Target, a cytidine deaminase from Clostridia: MKGIGDRELLLKAREAARMAYAPYSGFPVGAALLASSGLIFPGCNIENASYGLTVCAERVALFRAVSSGERELVKLALWAPVPCWPCGACLQCLAEFAPGLRIVRQGEKGELQEKGLGELLTAAFSLQCPPGGCI

Starting design, a 70-residue minibinder: SEYDRETRRNIRELERLLREVERRGASRDLVERLRFYIENFRESFEEDFFGPESMRGIYRYIRRLLRAAL

The predicted pose of the binder on its target:
């Protein structure tokens, strides 16, 4: 199925960053999460004075998608003023719903980069053991 | 506007720092990455994309990266 291109999804992530609430860092981040339905769920970082309560853009997008009834998530675009990949905590949250998720960002020189969630979160998979069989 | 003048001054400062980073022998790859960050910042300013507080935060972040590279 022809759908939204990676560049266009990344532009939607950049637009989402306009709504960021980042008074403490001043660093707006945006995400756009594509579901298999074709729907796109934007998110932006929402900071809190208590840093442990800050919610990243990709988790905001995830929560919007899941709370809207979506369970098949295909691709996430992440935009930041200085390119970044999702942190381990955000990757783990995404992996709960979409272990095969494709993640796109703008590279360090403007090129599009794409990685699988498993490539970014390899260490976390190695820690998952079946019950009774951690060896 | 005062914000416009401030931001243009901030861009000149980032560019000055990048030239100093380059002059001190930073790798070509690092210089190219830092230059790209400054270009993105300038583009956001030219588009009037972010409000002043976000633009000041981004400026401070890039400035910190440049100073760490000196």
């Amino acid at each position: 199925m022809k759908g939204i291109g990676d560049r266009e999804l990344l532009l939607k992530a950049r637009e989402a960053a306009r709504m960021a609430y980042a008074p403490y860092s001043g660093f707006p981040v945006g995400a756009a999460l594509l579901a298999s339905s074709g729907l796109i769920f934007p998110g932006c970082n929402i900071e809190n004075a208590s840093y442990g309560l800050t919610v990243c853009a990709e988790r905001v997008a995830l929560f919007r998608a899941v709370s809207s009834g979506e369970r098949e998530l295909v691709k996430l675009a992440l935009w930041a003023p200085v390119p970044c990949w999702p942190c381990g905590a955000c990757l783990q949250c995404l992996a709960e719903f979409a272990p095969g998720l494709r993640i796109v960002r703008q590279g360090e020189k403007g090129e599009l980069q794409e990685k699988g969630l498993g490539e970014l979160l390899t260490a976390a998979f190695s820690l998952q053991c079946p019950p009774g069989g951690c060896i | 506007s005062e914000y416009d003048r401030e931001t243009r001054r901030n861009i000149r400062e980032l560019e000055r720092l990048l030239r100093e980073v380059e002059r001190r022998g930073a790798s070509r790859d690092l210089v190219e990455r830092l230059r790209f960050y400054i270009e993105n910042f300038r583009e956001s300013f030219e588009e009037d994309f972010f409000g002043p507080e976000s633009m000041r935060g981004i400026y401070r972040y890039i400035r910190r990266l440049l100073r760490a590279a000196l």

The site combined a largely nonpolar patch on the target (Phe27, Pro28, Trp79, Pro81, Val82) with charged residues, including Arg14, Arg18, Glu108 and Lys109. The binder met it with helices 2 and 3 and the loop between them. All structures and binding effects here were predicted by computation, not measured in a laboratory.

## Trial 1: Y37F

Each trial altered the parent sequence, meaning the best binder so far. Binder Tyr37, in helix 2, lay against target Val82, Pro83 and Glu108, hydrogen-bonding to the last. Y37F was predicted to be neutral and was not kept. The ring held its contacts without the hydrogen bond, so the hydroxyl seemed dispensable, although a new salt bridge from binder Arg33 to target Glu108 may have compensated.

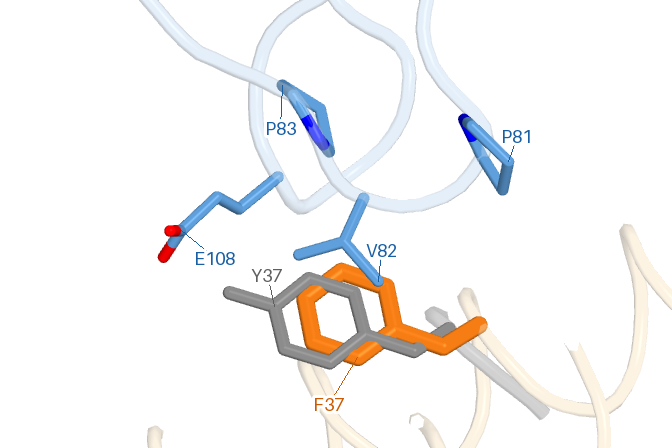
Y37F, with the old side chain in gray, the new one in orange, and target Pro81, Val82, Pro83 and Glu108 in blue. In every panel, a dashed line is a polar contact in that particular model; the text follows the consensus of the predictions, so the two can differ.

## Trial 2: F49D

In the binder's loop, Phe49 rested on target Arg14, Glu15 and Arg18, with a backbone hydrogen bond to Arg18. Aspartate was predicted to be strongly deleterious, and the binder could not be placed reliably. Despite their charge, these arginines apparently suited a broad ring better than a small carboxylate.

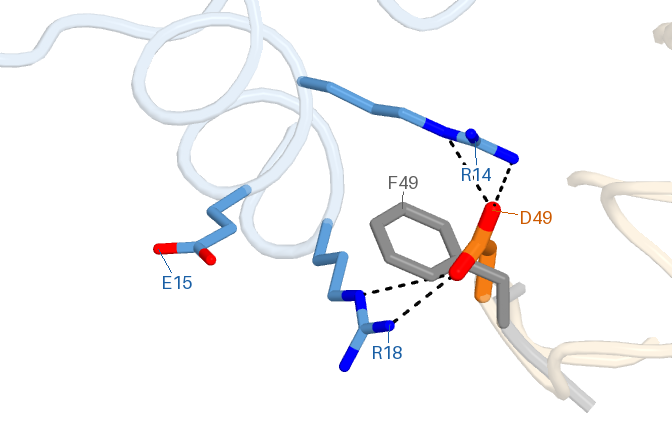
F49D beside target Arg14, Glu15 and Arg18.

## Trial 3: G57L

Gly57, in binder helix 3, only grazed target Ser25 and Gly26. The prediction for G57L was deleterious. Leucine reached target Pro23 and Gly26, and binder Asn40 gained a hydrogen bond to the backbone of target Pro81. These added contacts did not explain the setback.

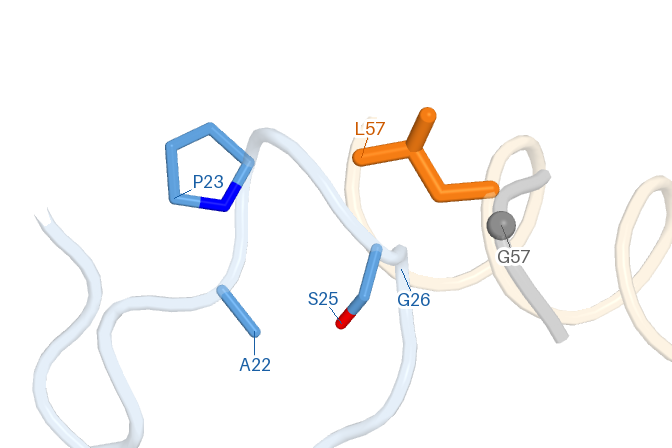
G57L with target Ala22, Pro23, Ser25 and Gly26.

## Trial 4: S44L

Ser44, in binder helix 2, made marginal contact with target Arg14. S44L was predicted to be beneficial and entered the parent sequence. Leucine settled against target Trp79, probably covering nonpolar surface that the short, polar serine could not reach.

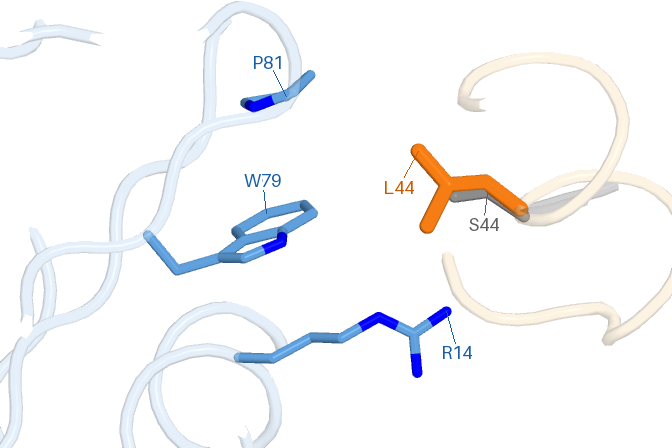
S44L near target Arg14, Trp79 and Pro81.

## Trial 5: E32D, F36W, F49Y

On binder helix 2, Glu32 formed a salt bridge with target Lys109, and Phe36 spanned target Pro83, Gln106 and Glu108 through Gly110. Binder Phe49 lay on the target's Arg14 helix. Together, the substitutions were predicted to be deleterious.

The shorter Asp32 lost the bridge, Trp36 kept the same partners, and Tyr49 traded packing against target Glu15 for a hydrogen bond. Binder Arg33 gained a bridge to target Glu108. The lost bridge or the larger aromatics could have been responsible, but none was isolated.

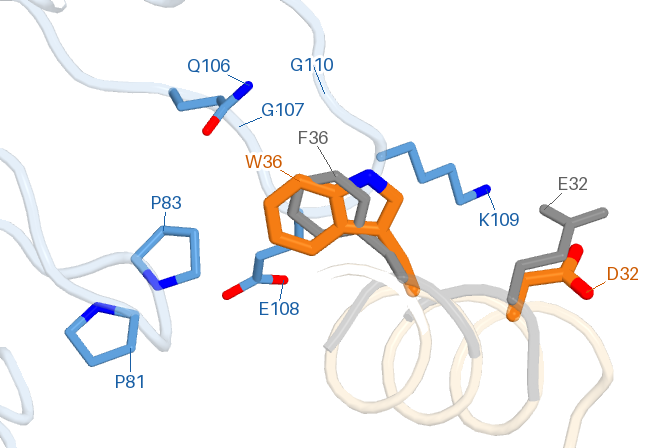
F36W and E32D around target Pro83, Gln106, Glu108 and Lys109.

## Trial 6: F50Q

Binder loop residue Phe50 nestled among target Ala17, Arg18, Pro28 and Trp79. Glutamine here was predicted to be deleterious. It hydrogen-bonded to the backbone of target Ala17 and Arg18 and still met Pro28, but left Trp79, while binder Phe49 lost its backbone hydrogen bond. The polar gains, including new salt bridges elsewhere, probably could not repay the loss of a buried ring.

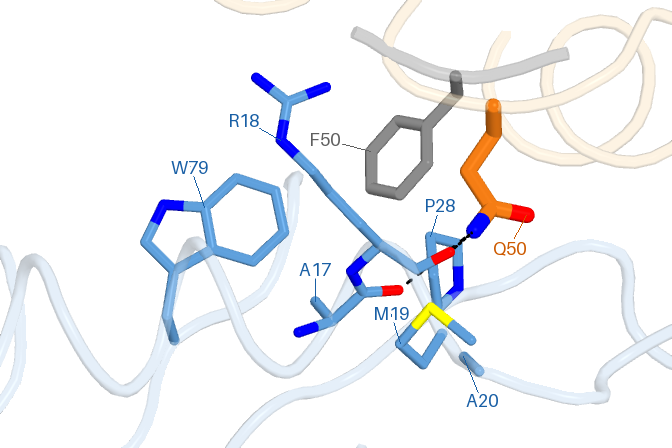
F50Q among target Ala17, Arg18, Pro28 and Trp79.

## Trial 7: F49L, I62V, R64K

Binder Phe49 covered target Arg14, Glu15 and Arg18, whereas in helix 3 Ile62 just brushed target Val82 and Arg64 had no lasting partner. This combination was predicted to be deleterious. Leu49 retained target Arg14 and the backbone hydrogen bond but no longer covered Glu15 or Arg18. Contacts at the other two positions were unchanged, making the missing ring the likeliest, though unproven, cause.

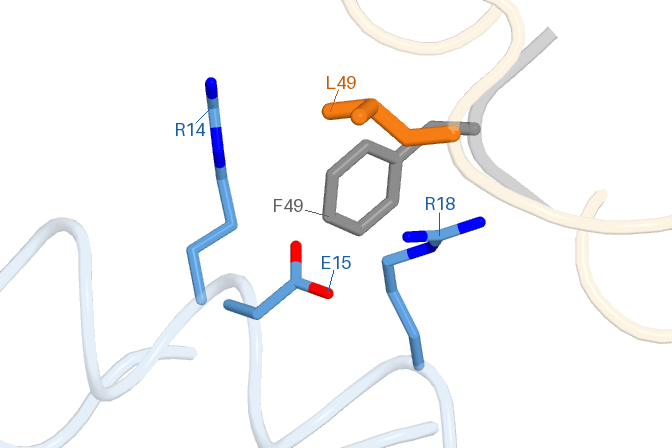
F49L against target Arg14, Glu15 and Arg18.

## Trial 8: Y61V

Tyr61, in binder helix 3, touched target Phe27, Val82 and Pro131. Y61V came out neutral in the prediction, and the parent sequence kept tyrosine. Valine contacted only target Phe27, suggesting that the ring's longer reach added little.

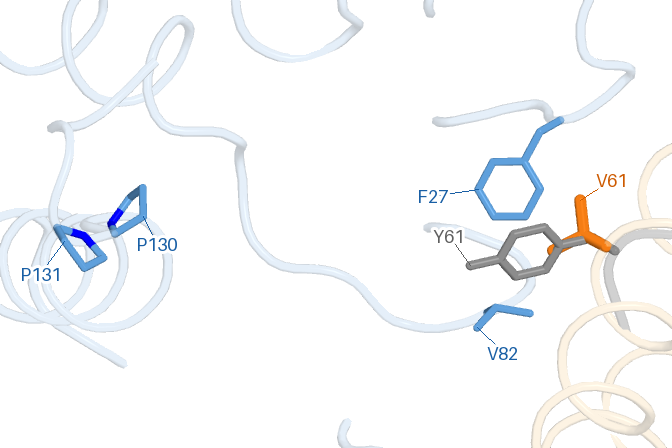
Y61V with target Phe27, Val82, Pro130 and Pro131.

## Trial 9: F49N

Asparagine replaced the binder ring lying across target Arg14, Glu15 and Arg18. The predicted effect was strongly deleterious. Only the backbone hydrogen bond to Arg18 survived. Since uncharged asparagine fared poorly just as aspartate had, lost packing seemed a better explanation than charge.

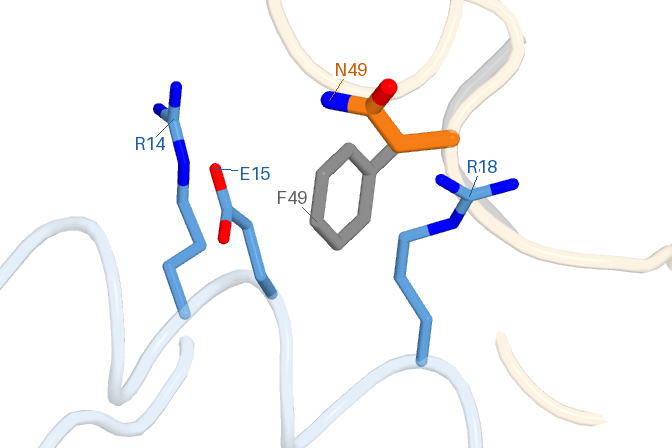
F49N alongside target Arg14, Glu15 and Arg18.

## Trial 10: D29T, Y37R, R60L

Binder Asp29 formed a salt bridge with target Lys109, binder Tyr37 met target Val82, Pro83 and Glu108, and binder Arg60 made no consistent contact. The set was predicted to be strongly deleterious, leaving no trustworthy binding arrangement. Removing an acid and swapping a ring for a positive charge near target Lys109 may both have hurt.

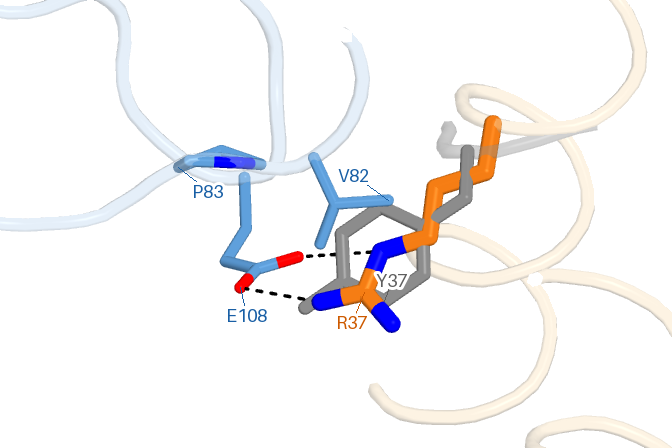
Y37R beside target Val82, Pro83 and Glu108.

## Trial 11: S54F

In the parent sequence, Ser54 of helix 3 only skimmed target Gly26 and Pro28. Phenylalanine was predicted to be beneficial and was carried forward with Leu44. Its ring lay against target Ala20, Ala22, Gly26 and Pro28, small residues that probably left room for a flat hydrophobic group.

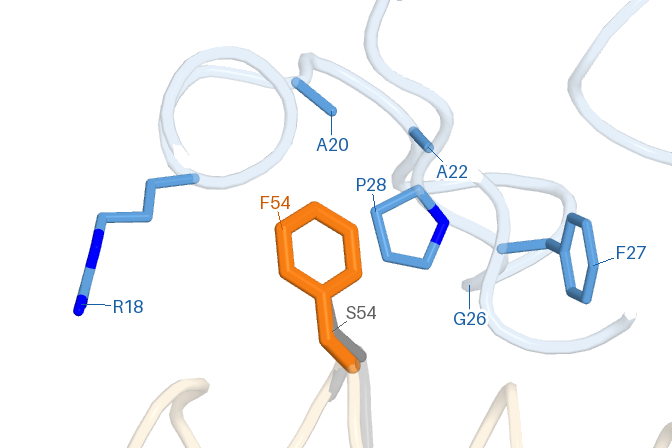
S54F among target Ala20, Ala22, Gly26 and Pro28.

## Trial 12: F36Q, F50M, G57L

Binder Phe36 covered the target's Gln106 to Gly110 turn, binder Phe50 sat by target Pro28 and Trp79, and binder Gly57 lay at the edge of target Ser25 and Gly26. Replacing all three was predicted to be strongly deleterious, and no dependable complex emerged. G57L had been unfavorable alone, and losing two rings likely compounded the damage.

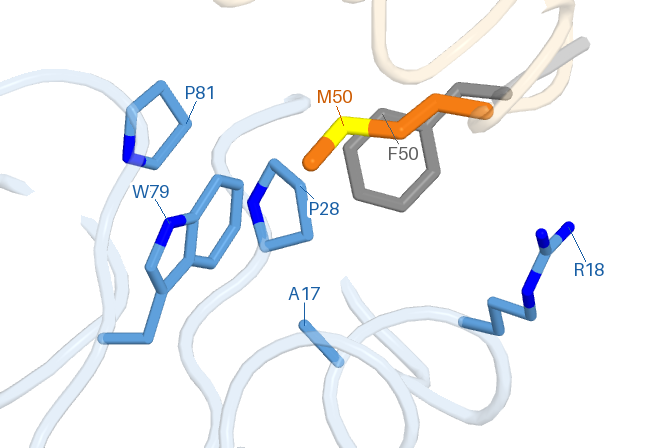
F50M, with the variant overlaid on the earlier design's pose, near target Ala17, Arg18, Pro28 and Trp79.

## Trial 13: D4E

Asp4, in binder helix 1, had no persistent contact with the target. D4E was predicted to be neutral and was not adopted. Glutamate found no partner either, as might be expected for a conservative substitution away from the interface.

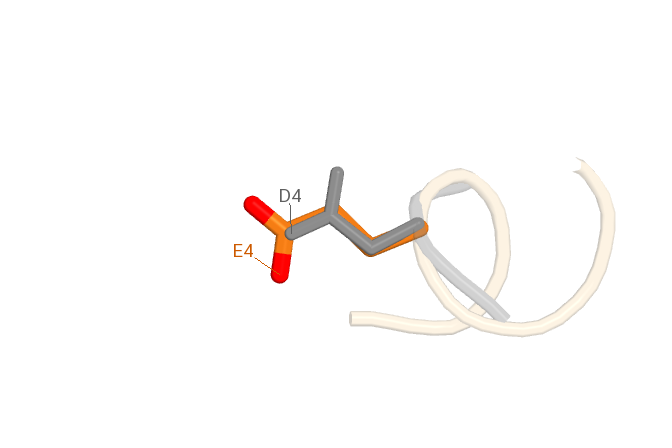
D4E, with no target residue near enough to be drawn.

## Trial 14: F36R, F50L, F54Q

Binder Phe36 lay over the target's Gln106 to Gly110 turn, while binder Phe50 and Phe54 covered the surface around target Pro28. A strongly deleterious effect was predicted for these substitutions.

Arg36 kept only target Glu108, Leu50 kept only target Arg18, and Gln54 hydrogen-bonded to that arginine's backbone. Binder Glu32 also lost its salt bridge. Widespread loss of aromatic packing was the probable cause, though each position's share was unknown.

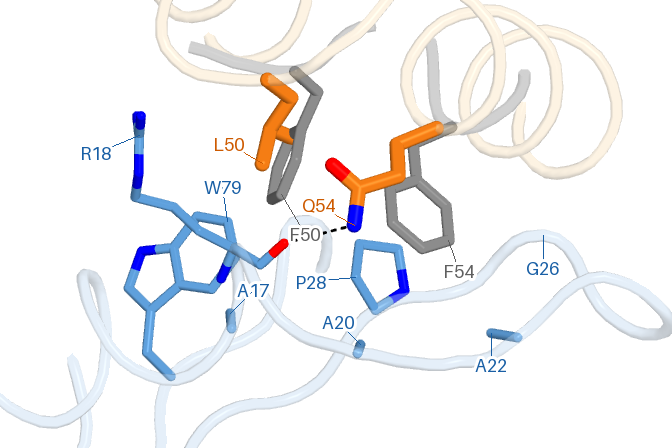
F54Q and F50L with target Arg18, Ala20, Gly26, Pro28 and Trp79.

## Trial 15: E32D, F50D, I58M

Binder Glu32 paired with target Lys109, binder Phe50 filled the space by target Trp79, and Ile58 of binder helix 3 leaned on target Pro28 and Pro81. The trio was predicted to be strongly deleterious, with the binder's placement uncertain. Aspartate in a largely nonpolar pocket was a plausible culprit, consistent with F50Q, but the other substitutions could have contributed.

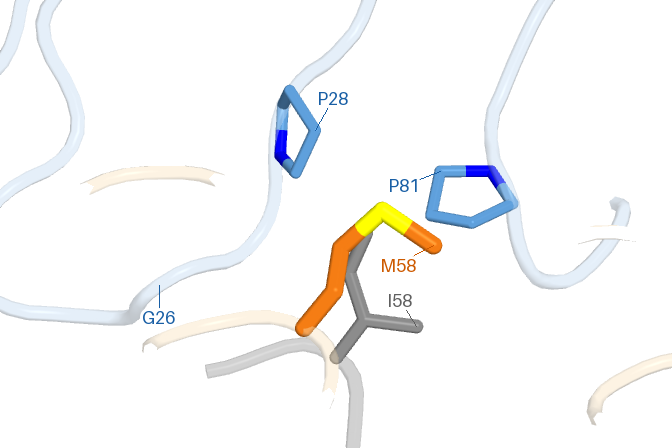
I58M near target Gly26, Pro28 and Pro81.

## Trial 16: L30T, L34F, N40V

In binder helix 2, Leu30 and Leu34 had no stable target contacts, and Asn40 lightly touched target Pro81. The combination was predicted to be beneficial and became the parent sequence. Thr30 and Phe34 stayed off the target, Val40 remained marginal, and binder Phe36 and Leu65 lost target Pro83 and Val82, respectively. The contacts did not explain the gain, which may have come from packing within the binder.

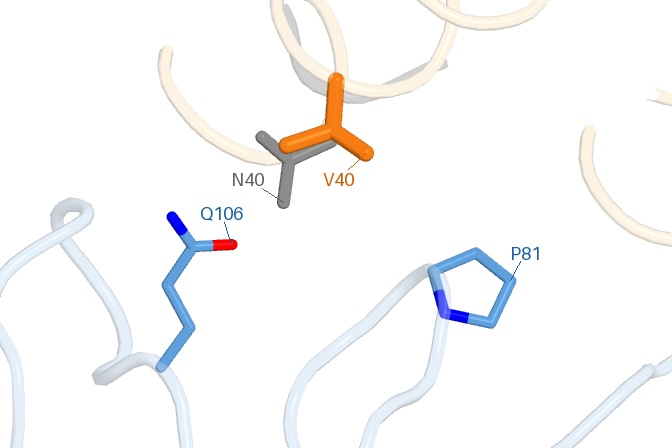
N40V beside target Pro81 and Gln106.

## What the predictions favored

The best design carried L30T, L34F, N40V, S44L and S54F, and was predicted to be far better than the start, with a confidently modelled interface.

Final sequence: SEYDRETRRNIRELERLLREVERRGASRDTVERFRFYIEVFRELFEEDFFGPEFMRGIYRYIRRLLRAAL

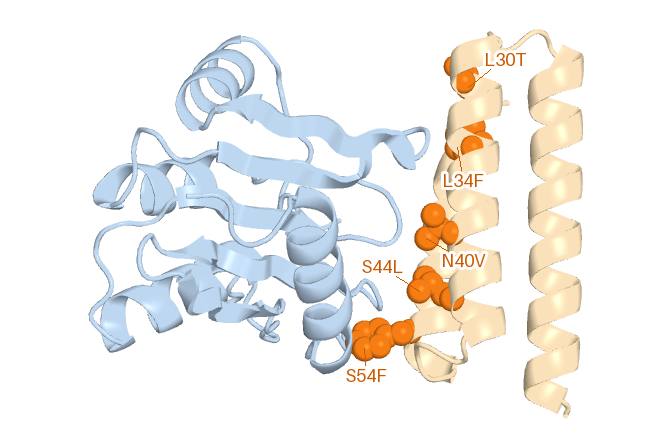
The whole final complex, with the target pale blue, the binder pale orange, and side chains that differ from the start as orange spheres.

The predictions favored broad hydrophobic contact from the binder: Phe49 across target Arg14 and Arg18, Phe50 between target Pro28 and Trp79, Leu44 against that same tryptophan, and Phe54 over target Ala20, Ala22 and Gly26. Binder Phe36, Ile58 and the acids at 29 and 32, which paired with target Lys109, also seemed worth keeping, although they were only changed in combinations. Likewise, Thr30, Phe34 and Val40 were supported only as a set. Binder position 37 tolerated phenylalanine, and 61 tolerated valine.

The predictions argued against small polar residues at binder position 49, glutamine at 50, leucine at 57, and removing several interface rings at once. Even beside the target's arginines, aromatic packing was favored over the polar replacements tried.